Side Chains at a Nanobody Interface with Thioredoxin

The target is thioredoxin from Eubacteriales, a small protein that reduces disulfide bonds using a pair of cysteines.

Target sequence: MAARINEQQFEEKVLKADKPVLVDFYSDTCIPCKRMAGVLGEIEDDYDGKLDVFKINVNYEQGLAGKYEVMSAPTLIYFIHGEQQWRLTGVVKREEITKLVTDI

The site runs from the loop residues S27, D28, T29 and C30 into a helix bearing I31, P32, K34 and R35. Alongside lie the loop residues S72, A73 and P74, the strand residue T89, and G90 and V91 in the loop beyond it. The binder is a nanobody, numbered sequentially along its chain rather than by an antibody scheme.

Starting sequence: EVQLVESGGGLVQAGGSLRLFCAASGFTKRILFMAWLRQAPGKRREWVAMIEDDGDTSYADSVKDRFTISRDNAKNTVSLQMNSLKPEDTAIYFCAAEPPSGKGITESDVHWGQGTQVTVSS

In silico complex, binder last:
């Protein structure tokens, strides 16, 4: 499963990362977030060494959620060298994600 | 009009058992996910158990081996068998259902019941 990070870790592990990073913004009581976590676990395993996957609990990291205008959960944001490339709102199938990371 | 109605809550002694039921109505197609969550006094609501339309289940660590979620797809019902109950299981238990797919589903798309009280006395 993707590691949960806080705002300090986000700077280190996402903004300063050499590899591409998928960041999953989720909330504690979010049923679709639970489904998205399963999809991202498969992606993390398949792309080990090629990209990293982290998750951010919006209930605890409200500053980050606000900064990236995360208005609903789950929201998945893809970063390359700290720059947001795209985002997906709501749970999606694995193929929707792999299509987008392959194209970059 | 989608509705979720919980039943089966009540007062039980520690070590006892209860079975909760949730009936979903107003859905025109198969429900993909059904789940139980709970909220204890003074605490945030927490996930308890989830079941997919194919029967795959998952549980919070605190209830694993004591609680069993099951569903009847024909009746759109889900139940939670709660065994070996402890005082810390005291909470309002909520049923939730994810609507039929057709778009990216977010937390705000989930339907919730009103909750049923479970009280476990020592």
């Amino acid at each position: 499963m993707a590691a949960r990070i806080n705002e300090q870790q986000f700077e280190e592990k996402v903004l300063k990362a050499d590899k591409p990073v998928l960041v999953d913004f989720y909330s504690d009581t979010c049923i679709p977030c639970k489904r998205m976590a399963g999809v991202l676990g498969e992606i993390e395993d398949d792309y080990d060494g090629k990209l990293d996957v982290f998750k951010i609990n919006v209930n605890y990291e409200q500053g980050l959620a606000g900064k990236y205008e995360v208005m609903s959960a789950p929201t998945l944001i893809y970063f390359i060298h700290g720059e947001q490339q795209w985002r997906l709102t709501g749970v999606v199938k694995r193929e929707e994600i792999t299509k987008l990371v392959t194209d970059i | 009009e989608v509705q979720l109605v919980e039943s089966g809550g009540g007062l039980v002694q520690a070590g006892g058992s209860l079975r909760l039921f949730c009936a979903a109505s107003g859905f025109t197609k198969r429900i993909l996910f059904m789940a139980w969550l709970r909220q204890a006094p003074g605490k945030r609501r927490e996930w308890v158990a989830m079941i997919e339309d194919d029967g795959d289940t998952s549980y919070a660590d605190s209830v694993k081996d004591r609680f069993t979620i099951s569903r009847d797809n024909a009746k759109n019902t889900v139940s939670l068998q709660m065994n070996s109950l402890k005082p810390e299981d005291t909470a309002i238990y909520f049923c939730a259902a994810e609507p039929p797919s057709g778009k990216g589903i977010t937390e705000s798309d989930v339907h919730w019941g009103q909750g049923t009280q479970v009280t476990v006395s020592s």

All structures and binding outcomes here are computational predictions, and none has been measured. Each mutant is made from, and compared with, the best design so far, called the incumbent.

Problem: What happens when A35Y puts a large aromatic ring into the binder's CDR1?

Solution: The mutant ranks lower, and the starting design stays. A35 rests against target I31, whereas the tyrosine mutant cannot be placed reliably on the target. There is probably too little room for a ring beside I31.

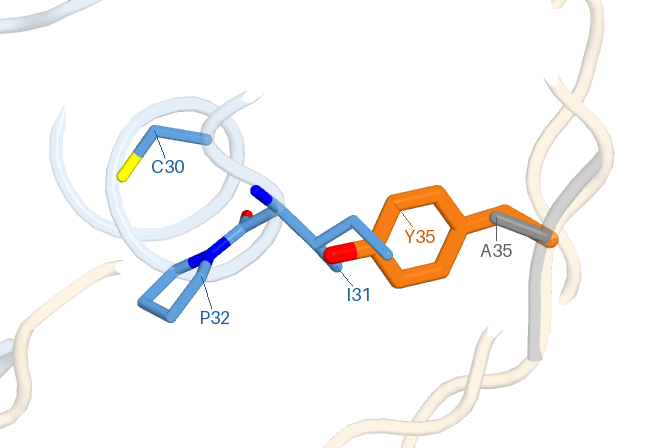
A35Y laid onto the earlier design's pose, with the old side chain gray, the new one orange, and target C30, I31 and P32 blue. In every panel, a dashed line is a polar contact in that particular model; the discussion ignores those that don't recur across predictions.

Problem: How does the binder respond to F33A, which takes a ring out of CDR1?

Solution: Computed binding goes up, and this mutant becomes the incumbent. F33 lies against target I31 and R35, which alanine only grazes. Lost contact does not itself explain a gain, though the ring may have been crowding its neighbours.

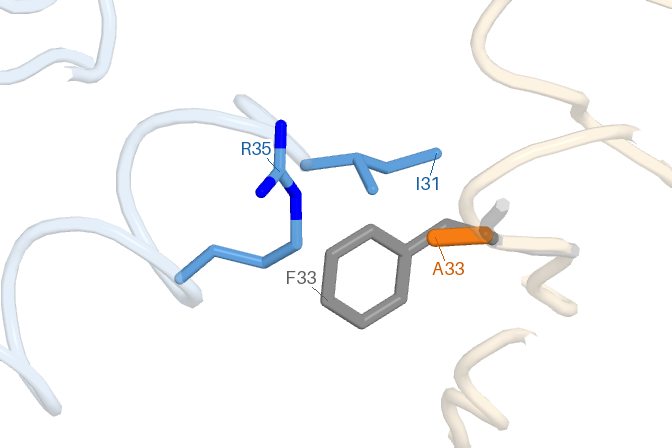
F33A beside target I31 and R35.

Problem: Suppose CDR3 loses an acid through E98A and gains one through T106D. What follows?

Solution: The pair ranks far lower and is dropped. In the incumbent, E98 touches target I31 and P32 and forms a salt bridge with R35, while T106 meets target S72 and A73. The mutant has no dependable bound model. Shortening one side chain or burying a charge at the other could each be costly.

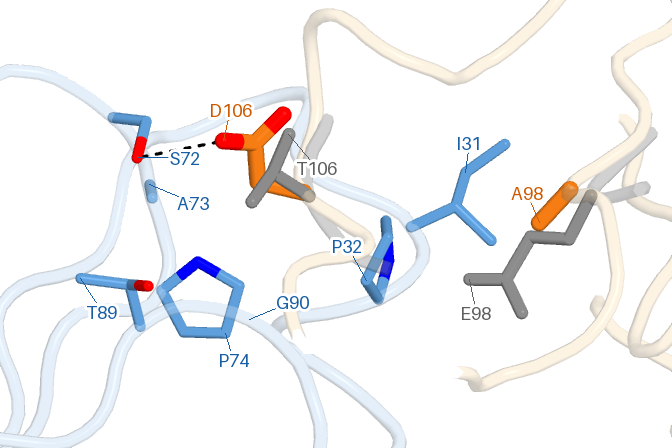
E98A and T106D with target I31, P32, S72, A73 and T89.

Problem: What is the effect of S58D in CDR2 together with I105P in CDR3?

Solution: The combination is predicted to be beneficial, and both substitutions are carried forward. S58 has no consistent partner, but D58 forms a salt bridge with target K34. P105 keeps the isoleucine's contact with target P32 and its backbone hydrogen bond to V91. Elsewhere, binder E52 gains a salt bridge to target R35, and T106 loses touch with target A73. Charge pairing along the helix and a stiffer CDR3 are both plausible causes, and this mutant cannot separate them.

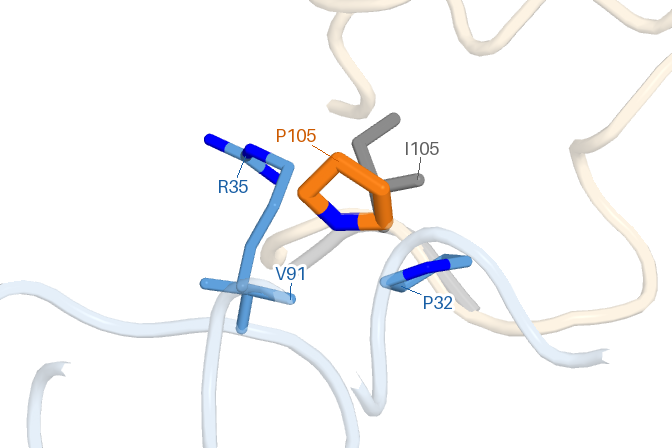
I105P near target P32, R35 and V91.

Problem: Where does a mutant with L32A in CDR1 and E98Y in CDR3 stand?

Solution: It is far inferior by the score. Alanine hardly reaches target R35, which L32 leans on. Y98 still meets target I31 and P32 but offers R35 a hydrogen bond in place of the salt bridge. Binder W47 comes away from target T29 and I31, while binder L37 and M50 pick up I31 and P105 settles against target V91. The shuffle suggests that the interface shifts to accommodate the ring.

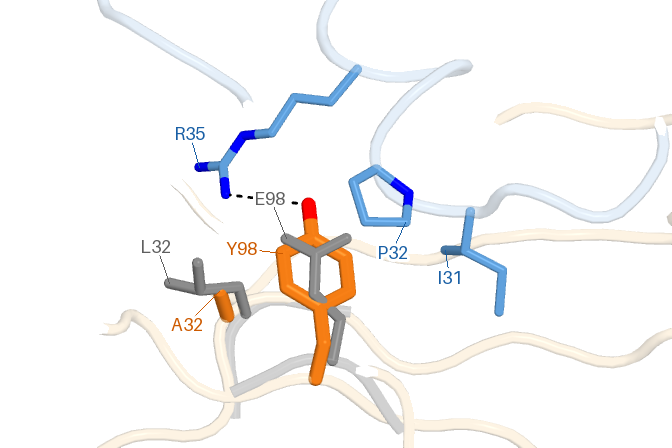
L32A and E98Y with target I31, P32 and R35.

Problem: What happens when T106N exchanges one small polar side chain for another in CDR3?

Solution: Computed binding goes down sharply. Threonine fits against target S72 and T89, but asparagine merely brushes S72. Threonine is branched next to the backbone and carries a methyl group, so the likely lesson is that this spot prefers a compact, partly nonpolar shape to an amide.

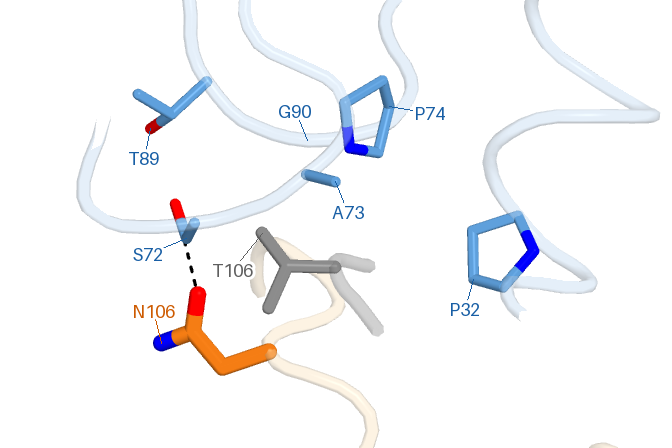
T106N among target S72, A73, P74 and T89.

Problem: What if L32A and E98A shorten side chains in CDR1 and CDR3 at once?

Solution: The mutant ranks lower, leaving the incumbent in place. A32 again scarcely meets target R35. A98 retains target I31 but gives up P32 and R35, and binder P105 shifts its packing from target P32 to V91. The setback is smaller than for L32A with E98Y, so in this background alanine seems better tolerated at position 98 than tyrosine.

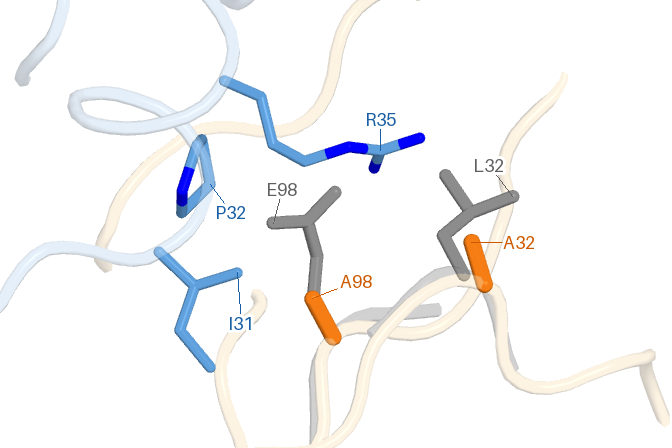
L32A and E98A with target I31, P32 and R35.

Problem: How does CDR3 fare when E98L and T106V make it more hydrophobic?

Solution: This mutant ranks higher and takes over as incumbent. L98 covers target I31 and P32 without the salt bridge to R35. V106, close to threonine in shape, contacts target A73 as well as S72 and T89. The gain comes despite binder R45 leaving target T29 and P105 leaving target P32. Neither substitution can be credited alone, but together they suggest that well-fitted nonpolar side chains can outweigh a charge pair here.

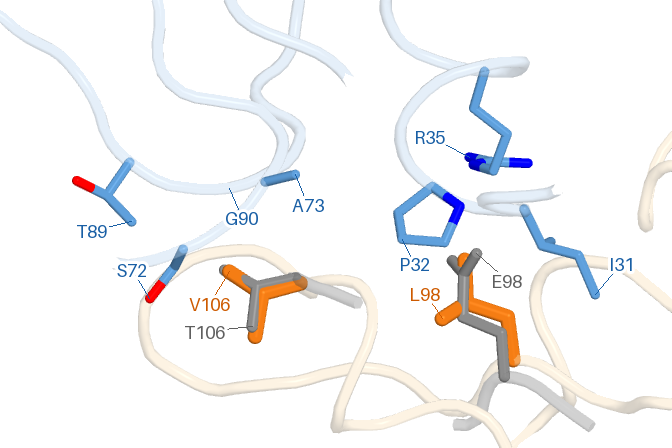
E98L and T106V with target I31, P32, R35, S72, A73 and T89.

Problem: What comes of enlarging two CDR3 residues with G104A and V110F?

Solution: The pair is predicted to be strongly deleterious. G104 skims target T89, G90 and V91, and V110 sits against target I31. No trustworthy pose emerges for the mutant. The loop may need glycine's backbone freedom, or phenylalanine may be too large beside I31, or both.

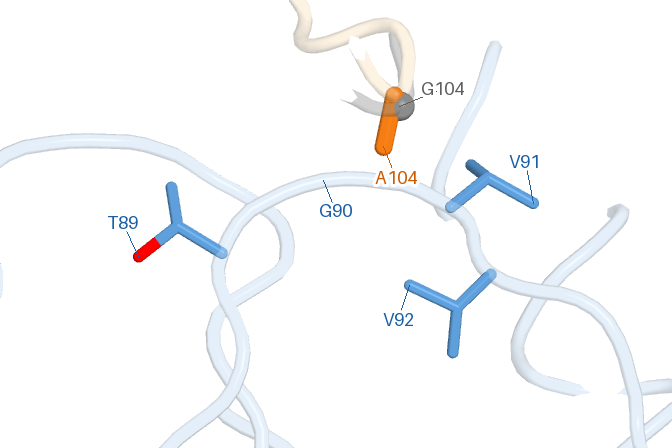
G104A beside target T89, G90 and V91.

Problem: E107D keeps a negative charge in CDR3 on a side chain one carbon shorter. What is the result?

Solution: Computed binding goes down, so glutamate stays. Both residues contact target C30 and make a backbone hydrogen bond with A73, but only glutamate hydrogen-bonds to target S27. With the charge unchanged, reach is the likely difference.

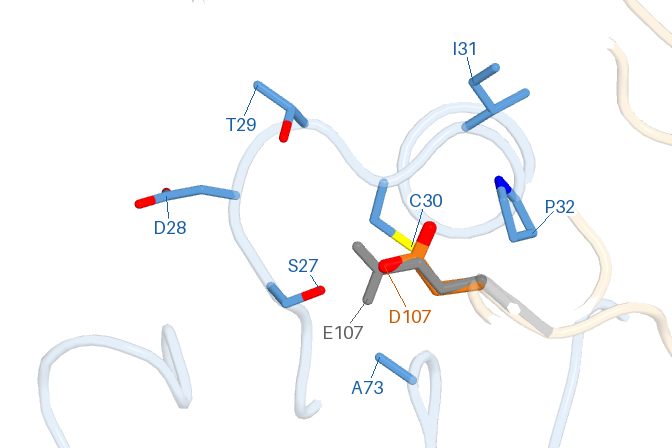
E107D with target S27, T29, C30 and A73.

Problem: How do P105M and V110F, both in CDR3, compare with the incumbent?

Solution: The mutant ranks far lower. In the incumbent, P105 holds target V91 through packing and a backbone hydrogen bond, and V110 touches target I31. The mutant's placement is too uncertain to read contacts from. The earlier mutant carrying V110F behaves the same way, which casts suspicion on the ring without isolating it.

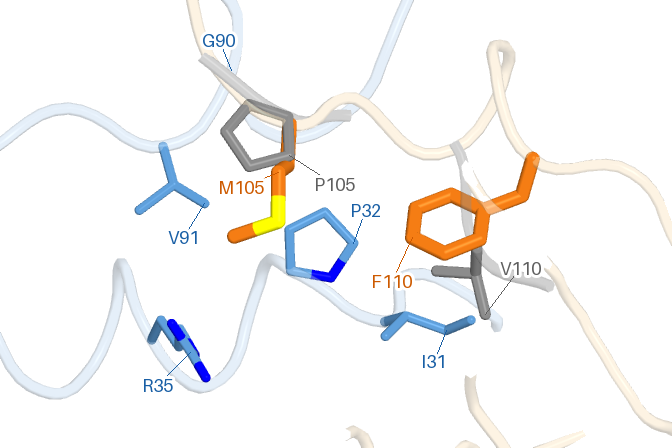
P105M and V110F with target I31, P32, G90 and V91.

Problem: What does V110E do by bringing an acid into CDR3?

Solution: Computed binding falls steeply, and valine is kept. V110 gives target I31 a nonpolar partner, while the glutamate mutant finds no convincing position on the target. A carboxylate pressed against isoleucine would probably shed water and receive little in return.

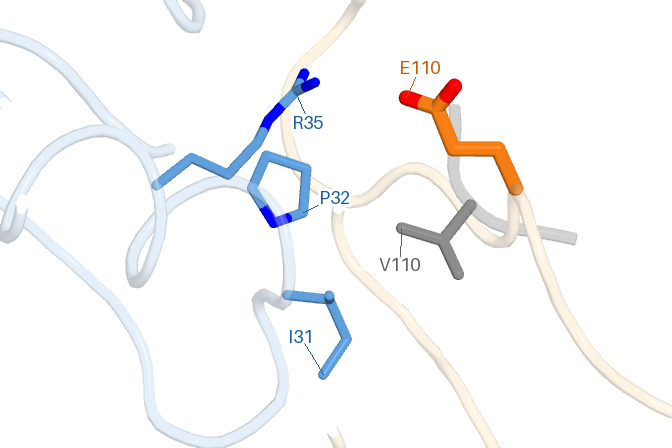
V110E near target I31, P32 and R35.

Problem: And if P105M and E107M place two methionines in CDR3?

Solution: The result is inferior by the score. M105 preserves proline's interactions with target V91. M107 keeps target C30 and the backbone bond to A73, but loses the hydrogen bond to S27. Binder R45 regains target T29, while E52 stops packing against target R35. The missing S27 bond echoes E107D and may explain the decline, although a more flexible residue 105 could contribute.

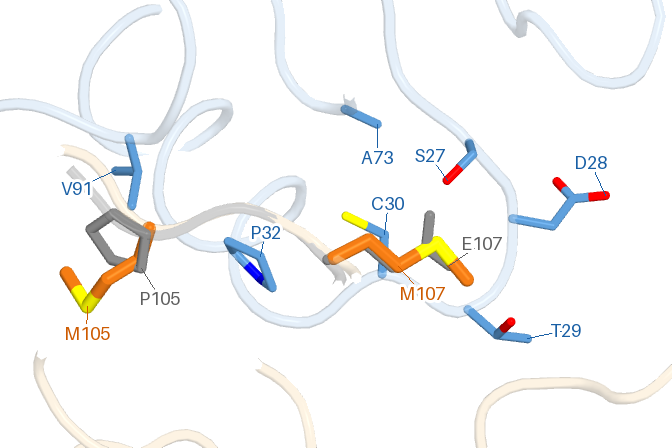
P105M and E107M with target S27, C30, A73 and V91.

Problem: How does V106W, which offers more hydrophobic surface in CDR3, change the ranking?

Solution: The mutant ranks much lower. V106 nestles among target S72, A73 and T89, but with tryptophan the complex cannot be modelled with any assurance. The double ring probably overfills a space suited to valine or threonine.

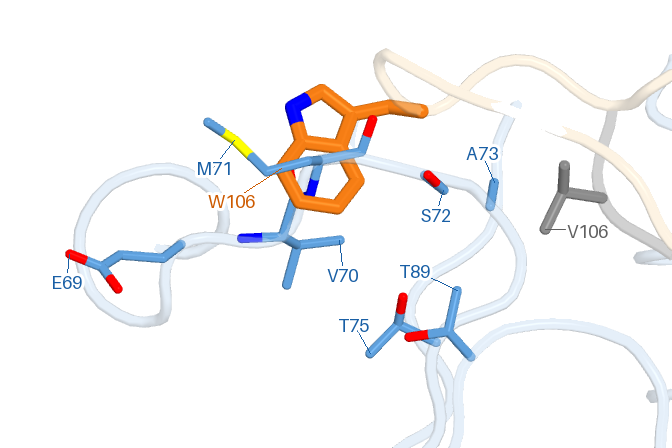
V106W laid onto the earlier design's pose, with target M71, S72, A73 and T89.

Problem: Suppose L98R introduces a long, positively charged side chain into CDR3. What then?

Solution: The substitution is predicted to be highly deleterious. L98 lies over target I31 and P32, and no reliable arrangement is found for the arginine mutant. Its charge would presumably sit poorly on that nonpolar patch and be repelled by target R35.

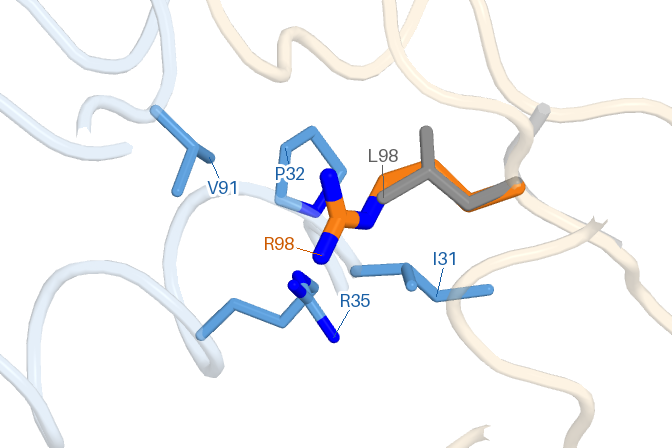
L98R laid onto the earlier design's pose, with target I31, P32, R35 and V91.

Problem: What is the outcome of L32A in CDR1 combined with P105G in CDR3?

Solution: Computed binding goes down, and the incumbent holds. L32 has a backbone hydrogen bond to target R35, with which A32 makes only glancing contact. G105 keeps the backbone bond to target V91 but has no side chain to rest against it, and binder G104 adds a backbone bond to V91. Lost contacts and a looser loop may outweigh that addition, though the share of each substitution is unknown.

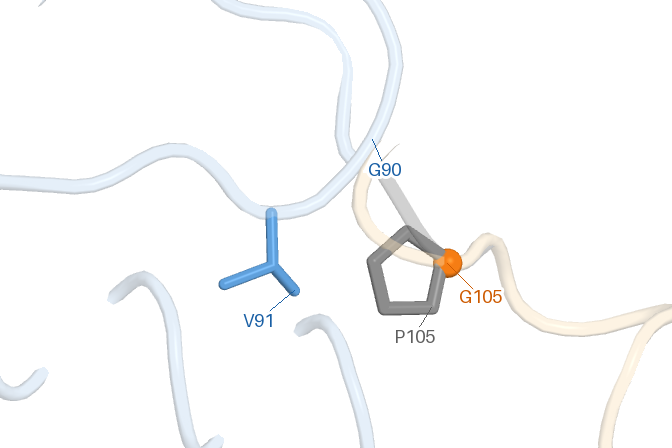
P105G beside target G90 and V91.

The best design overall carries F33A, S58D, E98L, I105P and T106V. It ranks far higher than the start, and its interface is predicted with moderate confidence.

Final sequence: EVQLVESGGGLVQAGGSLRLFCAASGFTKRILAMAWLRQAPGKRREWVAMIEDDGDTDYADSVKDRFTISRDNAKNTVSLQMNSLKPEDTAIYFCAALPPSGKGPVESDVHWGQGTQVTVSS

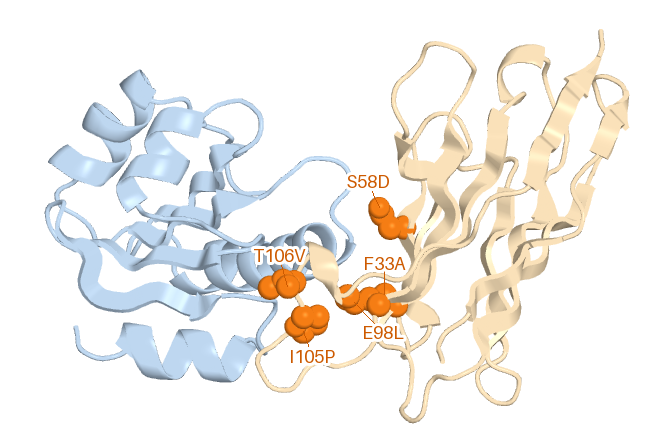
The final complex, with the target pale blue, the binder pale orange, and side chains that differ from the start as orange spheres.

What, then, does this target want from a binder? Around target I31 and P32, the predictions favor small to medium nonpolar side chains: A35, L98 and V110, with alanine rather than phenylalanine at position 33. The binder's framework W47 spans target T29, C30, I31 and K34, supported by binder L37 and M50. The target's basic K34 and R35 are met by the CDR2 acids D58 and E52, with binder L32 also beside R35.

Along CDR3, the predictions favor proline at 105 against target V91, a compact valine at 106 among target S72, A73 and T89, and a glutamate at 107 long enough to reach target S27. Backbone hydrogen bonds from positions 105 and 107 tie this stretch to target V91 and A73. The predictions argue against large rings at binder positions 35 and 106, and probably at 98 and 110. They also disfavor an amide at 106, a positive charge at 98 and a negative charge at 110.